Scientist: The target is a NUDIX hydrolase from Bacillales: MERVDVVYALIYDDTNGKILMVGNKRENGSEWSLPGGARESGETLEQAVIRETFEETGLTVKIENLFAINEKFFPRAHAVIFTFVARIVGGEISIQDQNEITNISWINIKEAEKIMFYFPNGVQNLLKKGLVAPYYFQTK
The starting nanobody, numbered sequentially along its chain, is: QVQLQESGGGLVQAGGSLRLSCAASGSDVSKHIMGWYRQAPGKQREFVAISGSDSTLYAGSVKGRFTISRDNAKNTVYLQMNSLEPEDTAVYYCNVKKSGQDYWGQGTQVTVSA

Folding the sequences together gives this model.
């Protein structure tokens, strides 16, 4: 069973109550998710989420804090999933990975919660509680 | 399956320039993310530059000195490297992301002498 690290960027427009999401190409249409994907060998989690967000949305982001960690066993993989709160620091929304991404949209948080049904008590509640965990790369 | 062939590496003095090329064959890569990575001896492979459909992303250490570009008609990606420094010495690898997987070339050596 292969361990896989997955990263996601939670980019929340607090003023308008929206979360940035991407449509992923699937055989029978599109599947919405947060921008993100698998960490590559040699990347930190921060590097991975910045790279994946650019590849899928054209945006450059800075991570602010860890939002959630969840795990899931698949038949061939043990996924550990790191979701970071992220802030846009550059770029303009544009599909960079035209092979895999069909759409980019700001989704109303109530609709986004239906898509991300796997967060208990919903994304809004977690954001309002203000619980933060630091992320840092240890250099010493 | 897609195959990548890097070229253009070599020995250059600090302050000099090189242009790397990566020709893709076996598949059209015009709609895919392509990029350049590098690996110095004893270090992990690190990101250098990525080209998307209309935008690019650079590592901070090379921004302003390196330029990634594409020629989709030739199925080729380039890396123009200017103002080279000894710390740029590494094997440079071309990469394409296709169907959820990374494909890599064999690498081309770049050596920058003081």
């Amino acid at each position: 069973m292969e361990r896989v690290d997955v990263v996601y960027a939670l980019i929340y427009d607090d003023t308008n109550g929206k979360i940035l999401m991407v449509g992923n190409k699937r055989e029978n249409g599109s599947e919405w998710s947060l921008p993100g994907g698998a960490r590559e060998s040699g990347e930190t989690l921060e590097q991975a989420v910045i790279r994946e967000t650019f590849e899928e949305t054209g945006l450059t982001v800075k991570i602010e804090n860890l939002f959630a960690i969840n795990e899931k066993f698949f038949p061939r993989a043990h996924a550990v999933i790191f979701t970071f709160v992220a802030r846009i620091v550059g770029g303009e929304i544009s599909i960079q990975d035209q092979n895999e991404i069909t759409n980019i949209s700001w989704i109303n948080i109530k609709e986004a919660e239906k898509i991300m049904f796997y967060f208990p008590n919903g994304v809004q509640n977690l954001l309002k509680k203000g619980l933060v965990a630091p992320y840092y790369f240890q250099t010493k | 399956q897609v195959q990548l062939q890097e070229s253009g590496g070599g020995l250059v003095q600090a302050g000099g320039s090189l242009r790397l090329s990566c020709a893709a064959s076996g598949s059209d890569v015009s709609k895919h993310i392509m990029g350049w990575y590098r690996q110095a001896p004893g270090k992990q492979r690190e990101f250098v530059a990525i080209s998307g459909s209309d935008s690019t992303l650079y590592a901070g250490s090379v921004k302003g000195r390196f330029t990634i570009s594409r020629d989709n008609a030739k199925n080729t990606v380039y890396l123009q490297m200017n103002s080279l420094e000894p710390e740029d010495t590494a094997v440079y690898y071309c990469n394409v992301k296709k169907s959820g997987q990374d494909y890599w070339g064999q690498g081309t050596q770049v050596t920058v002498s003081a």

Colleague: All structures and binding outcomes here are computed predictions, not measurements.

Scientist: The binder's His32, in CDR1, rests against target Asn99, while Asp54, in CDR2, hydrogen-bonds to target Ser94 and Gln96. Is H32N/D54T bad news for binding?

Colleague: Yes, very bad news in the prediction, so the starting design remains the incumbent. No reliable complex emerges. Threonine may be unable to replace aspartate's hydrogen bonds, but this variant cannot separate the two substitutions.

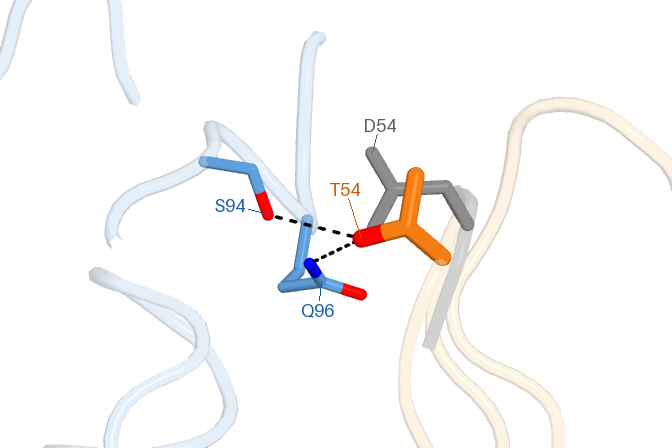
D54T beside target Ser94 and Gln96, with the old side chain gray, the new one orange and target residues blue. Here and below, any dashes link polar atoms that lie close in one sampled model; the text goes by what most predictions agree on, which may be fewer bonds.

Scientist: Our Asp102, in CDR3, sits near another negative charge, target Glu40. Is the D102H variant a weaker or stronger partner?

Colleague: Stronger, the model suggests, and it becomes the incumbent. His102 lies against Glu40 and hydrogen-bonds to target Arg51, while our Lys97 gains a salt bridge to target Asp97. Relief of charge repulsion probably helps.

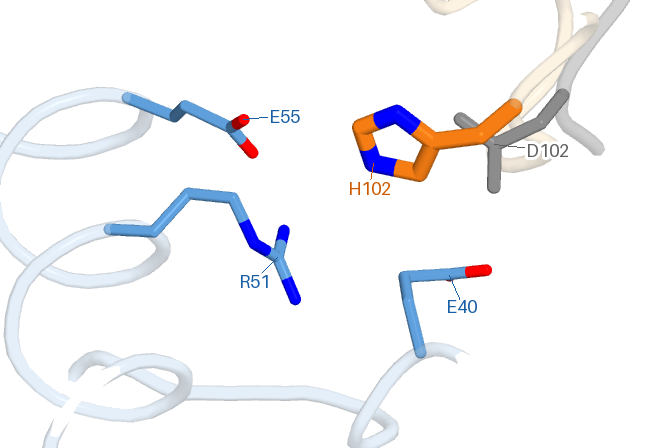
D102H with target Glu40, Arg51 and Glu55.

Scientist: Our Gly100, in CDR3, makes a backbone hydrogen bond to target Glu100. Is G100S an improvement or a regression?

Colleague: Neither; predicted binding is on par, so the incumbent stays. Serine keeps that bond, which needs no particular side chain.

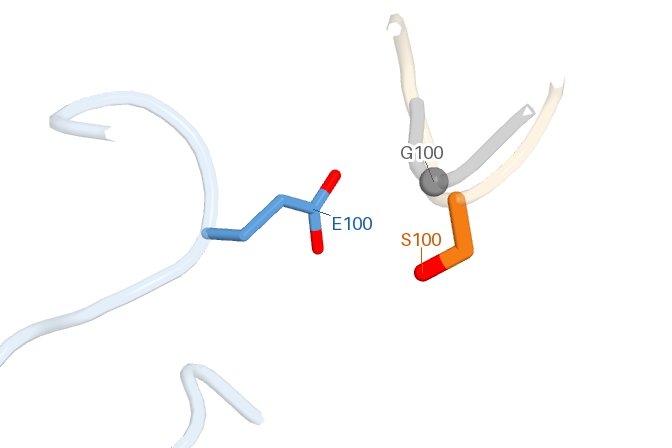
G100S with target Glu100.

Scientist: Does D54L, at our hydrogen-bonding partner for target Ser94 and Gln96, spell bad news?

Colleague: Yes, predicted binding falls sharply. Leucine keeps the backbone bond to Gln96 but loses both side-chain bonds. A hydrocarbon seems a poor match for this polar loop.

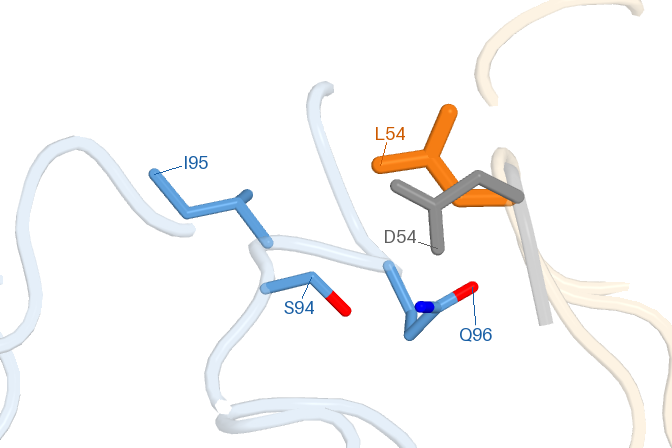
D54L with target Ser94, Ile95 and Gln96.

Scientist: D54E keeps the acidic group that meets target Ser94 and Gln96. Weaker or stronger?

Colleague: Much weaker, it appears, with no trustworthy modelled complex. Charge alone seems insufficient: glutamate's extra carbon may put the carboxylate in the wrong place.

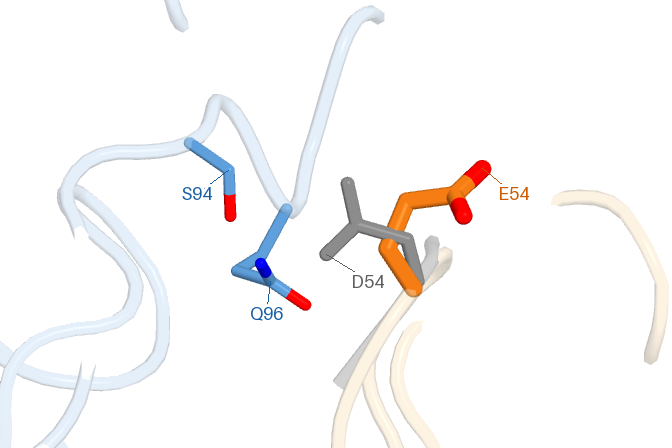
D54E with target Ser94 and Gln96.

Scientist: Our Ser55, in CDR2, touches target Phe54 and bonds through its backbone to target Gln96. Does S55D improve on the incumbent or regress?

Colleague: It is a predicted regression. Both contacts survive, so they don't explain it. Perhaps a charge is costly beside the aromatic ring and our own Asp54.

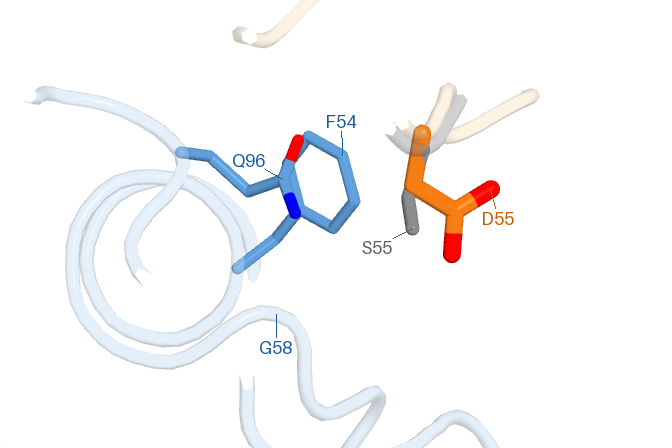
S55D with target Phe54, Gly58 and Gln96.

Scientist: In the incumbent, His32 hydrogen-bonds to target Asn99, and Gly100 to target Glu100. Is H32N/G100I bad news?

Colleague: No, neither good nor bad in the prediction, and it isn't kept. Asn32 preserves its bond, whereas Ile100 only grazes Glu100, and our Ser99 picks up a bond to that glutamate. This hints that D54T caused the earlier collapse, although the background differs.

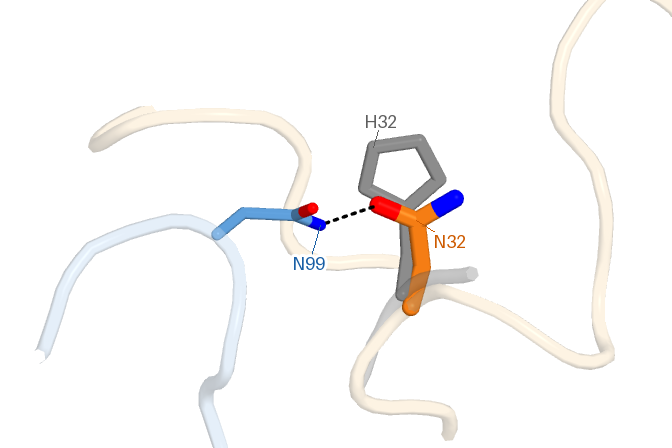
H32N with target Asn99.

Scientist: H32G removes the side chain at our contact with target Asn99 altogether. Is that a weaker or stronger partner?

Colleague: Apparently neither, by the model, so histidine stays. Glycine only brushes target Gln96, Asp97 and Asn99, while our Lys31 gains a backbone bond to target Gln98. The histidine's hydrogen bond looks dispensable.

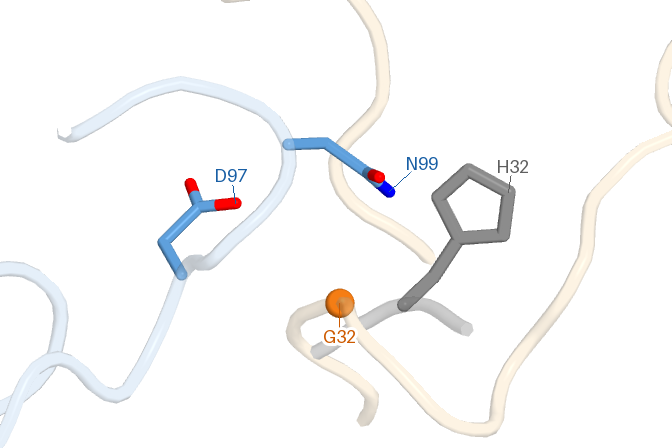
H32G with target Asp97 and Asn99.

Scientist: Our Gly52, in CDR2, has only faint contact with target Phe54 and Gln96. Is G52N an improvement or a regression?

Colleague: A large predicted regression, with no dependable placement on the target. There may be no room for a side chain, or the loop may need a backbone shape that glycine adopts easily.

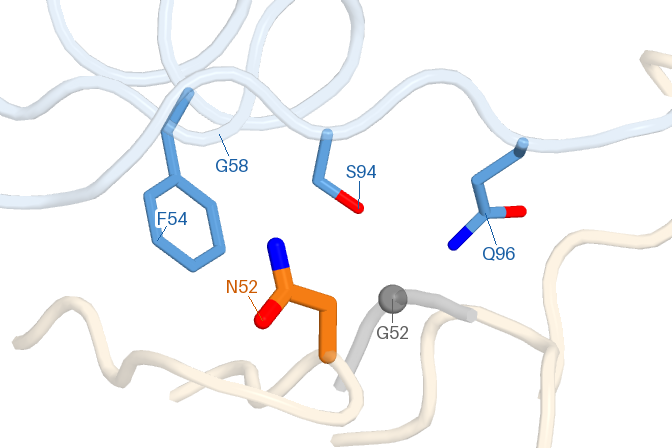
G52N with target Phe54, Gly58, Ser94 and Gln96.

Scientist: Our Lys31, in CDR1, makes a backbone bond to target Asn99. Lys97, in CDR3, forms salt bridges with target Glu52, Glu55 and Asp97, despite target Arg51 nearby. Is K31R/K97L bad news?

Colleague: Yes, predicted binding is far worse, and no credible complex forms. I suspect the loss of a positive charge among three acids, since arginine retains the charge at 31, but neither substitution is isolated.

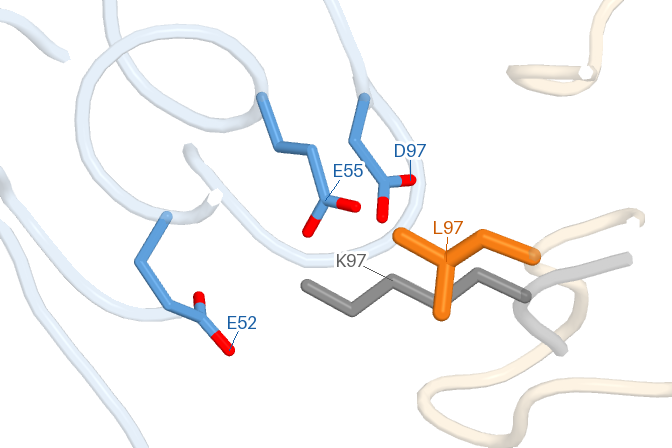
K97L with target Glu52, Glu55 and Asp97.

Scientist: Our Ser53, in CDR2, hydrogen-bonds to the backbone of target Ile95, makes backbone bonds with Gln96, and nestles against Gln96 and Gln98. Is S53D weaker or stronger?

Colleague: Far weaker, it appears; the model finds no convincing arrangement. A larger, charged group probably fits badly where the two backbones meet so closely.

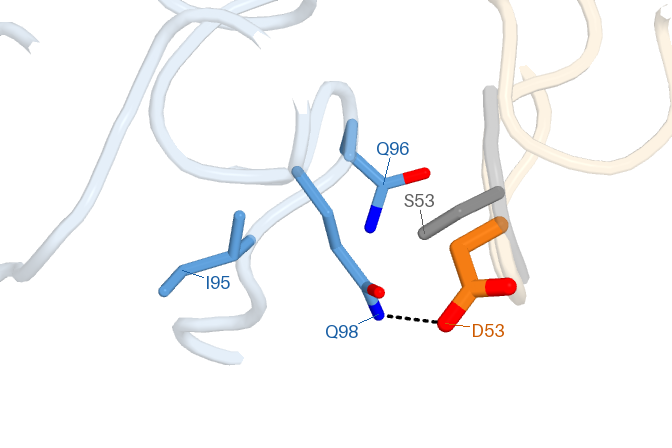
S53D with target Ile95, Gln96 and Gln98.

Scientist: G100R/H102R changes our backbone contact with target Glu100 and the histidine touching target Glu40 and Arg51. Improvement or regression?

Colleague: A predicted improvement, and the new incumbent. Arg102 forms salt bridges with target Glu40 and Glu55, and Arg100 keeps the backbone bond. They also approach like charges, target Arg51 and Arg26 respectively, but attraction to the acids plausibly outweighs that. Neither substitution can take sole credit.

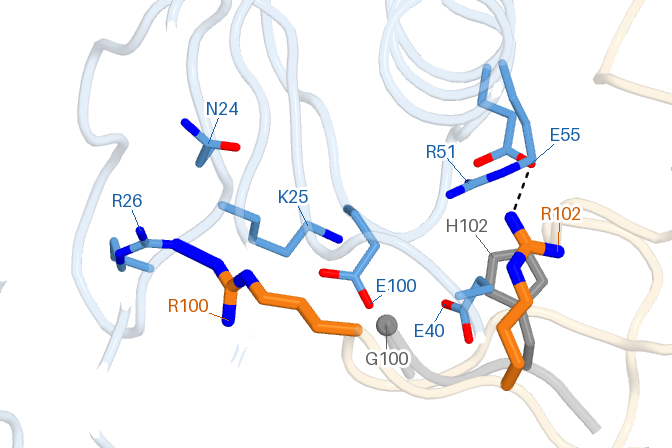
G100R/H102R with target Asn24, Lys25, Arg26, Glu40, Arg51, Glu55 and Glu100.

Scientist: In our CDR2, Thr56 scarcely reaches target Phe54, while Leu57 packs against it. Is T56E/L57I bad news?

Colleague: Yes, binding is expected to weaken. Glu56 remains peripheral, and Ile57 touches Phe54 and now target Thr60. The contacts offer no clear explanation; either the added charge or the altered branching could be responsible.

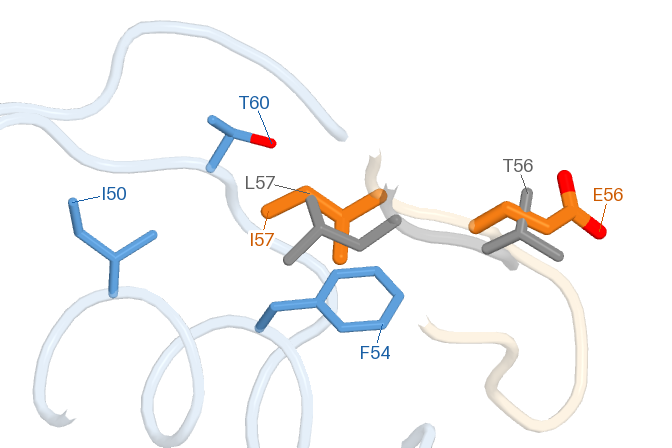
T56E/L57I with target Ile50, Phe54 and Thr60.

Scientist: Our Ile50, in CDR2, lies against Arg51 and Phe54 on the target's helix. Is I50L a weaker or stronger partner?

Colleague: Stronger, by the prediction, and it takes over as incumbent. Leucine keeps both contacts and also reaches target Glu55. Moving the branch outward probably fits the helix surface better.

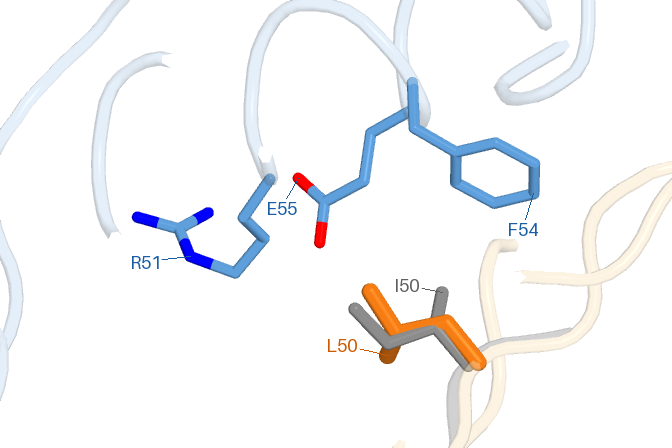
I50L with target Arg51, Phe54 and Glu55.

Scientist: G52S puts a small side chain on our glycine near target Phe54 and Gln96. Improvement or regression?

Colleague: A steep predicted regression. Serine contacts both and even hydrogen-bonds to Gln96, but our Lys31 loses its backbone bonds to target Gln98 and Asn99. Together with G52N, this suggests that even modest side chains disturb the fit here.

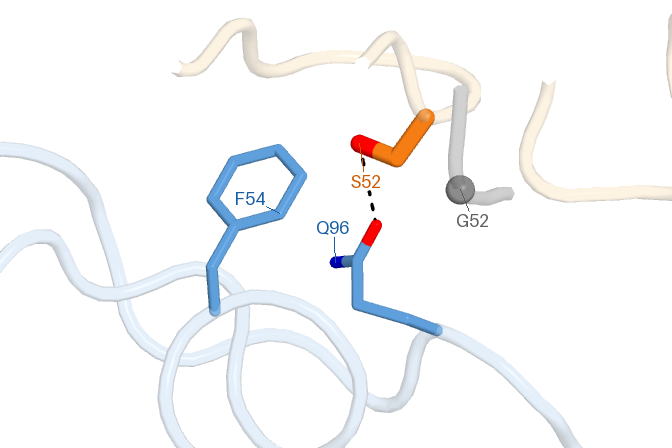
G52S with target Phe54 and Gln96.

Scientist: Our Ile33, in CDR1, packs against target Glu55, Gln96 and Asp97. Is I33V bad news?

Colleague: Yes, the predicted loss is large. Valine touches target Phe54 but no longer Asp97, and our Lys31 again loses its backbone bonds. Isoleucine's extra carbon may help seat the binder between the target's helix and loop.

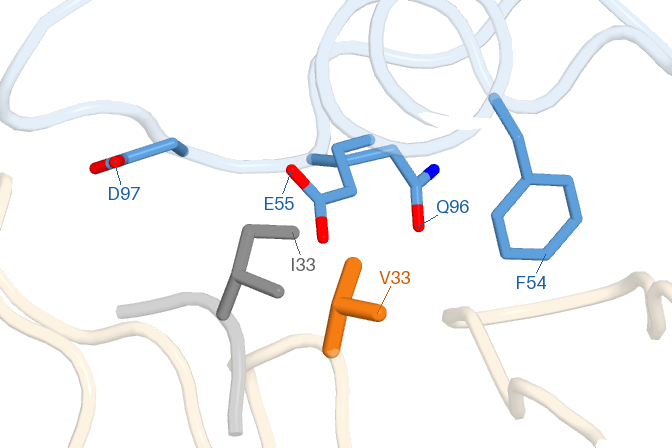
I33V with target Phe54, Glu55, Gln96 and Asp97.

Scientist: Our Leu50 meets target Arg51, Phe54 and Glu55, and Ser53 meets target Ile95, Gln96 and Gln98. Is L50Y/S53R weaker or stronger?

Colleague: Much weaker, the model indicates. Tyr50 loses Glu55. Arg53 keeps serine's contacts and adds a bond to target Ser94, yet our Lys31 loses its hold on Gln98 and Asn99. Bulk at either position could be shifting the binder.

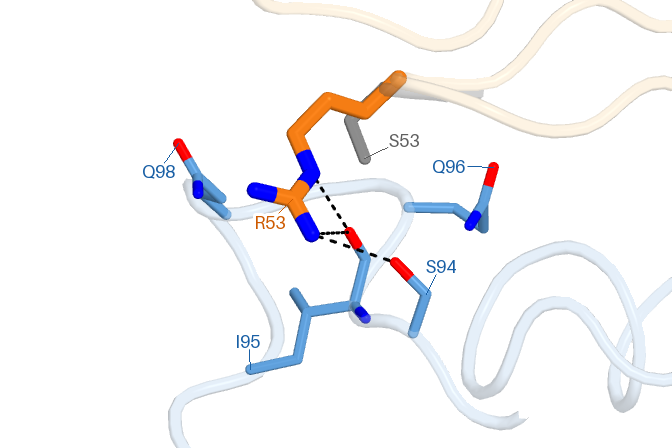
S53R with target Ser94, Ile95, Gln96 and Gln98.

Scientist: Which design is best overall?

Colleague: The one carrying I50L/G100R/D102R relative to the start. Its predicted binding is far better, and its interface is modelled confidently, with Arg100 now forming a salt bridge to target Glu56. Its sequence is: QVQLQESGGGLVQAGGSLRLSCAASGSDVSKHIMGWYRQAPGKQREFVALSGSDSTLYAGSVKGRFTISRDNAKNTVYLQMNSLEPEDTAVYYCNVKKSRQRYWGQGTQVTVSA

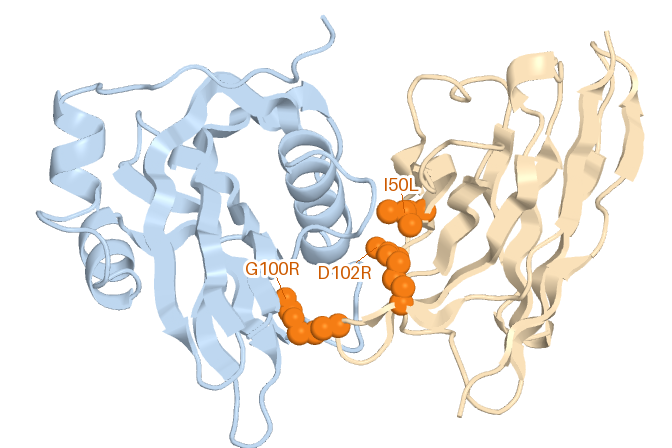
The final complex, with the target pale blue, the binder pale orange and side chains that differ from the start as orange spheres.

Scientist: So what does this target want from a binder?

Colleague: The predictions favor a close fit to its loop from Ser94 to Asn99, with the binder's Gly52 left bare, a small Ser53, a short acidic Asp54, and backbone bonds from Lys31. Against the helix carrying target Arg51, Phe54 and Glu55, they favor precisely shaped hydrophobic side chains: Ile33, Leu50 and probably Leu57. Facing the target's acidic Glu40, Glu52, Glu55 and Glu56, they favor a positive CDR3, with Lys97, Arg100 and Arg102, though these residues' individual contributions are unresolved.

Binder positions 32 and 100 appear tolerant. The things to avoid are aspartate at 53, 55 or 102, a side chain at 52, replacing Asp54 and shortening Ile33. An added hydrogen bond is no guarantee of better predicted binding, especially when backbone bonds elsewhere are lost.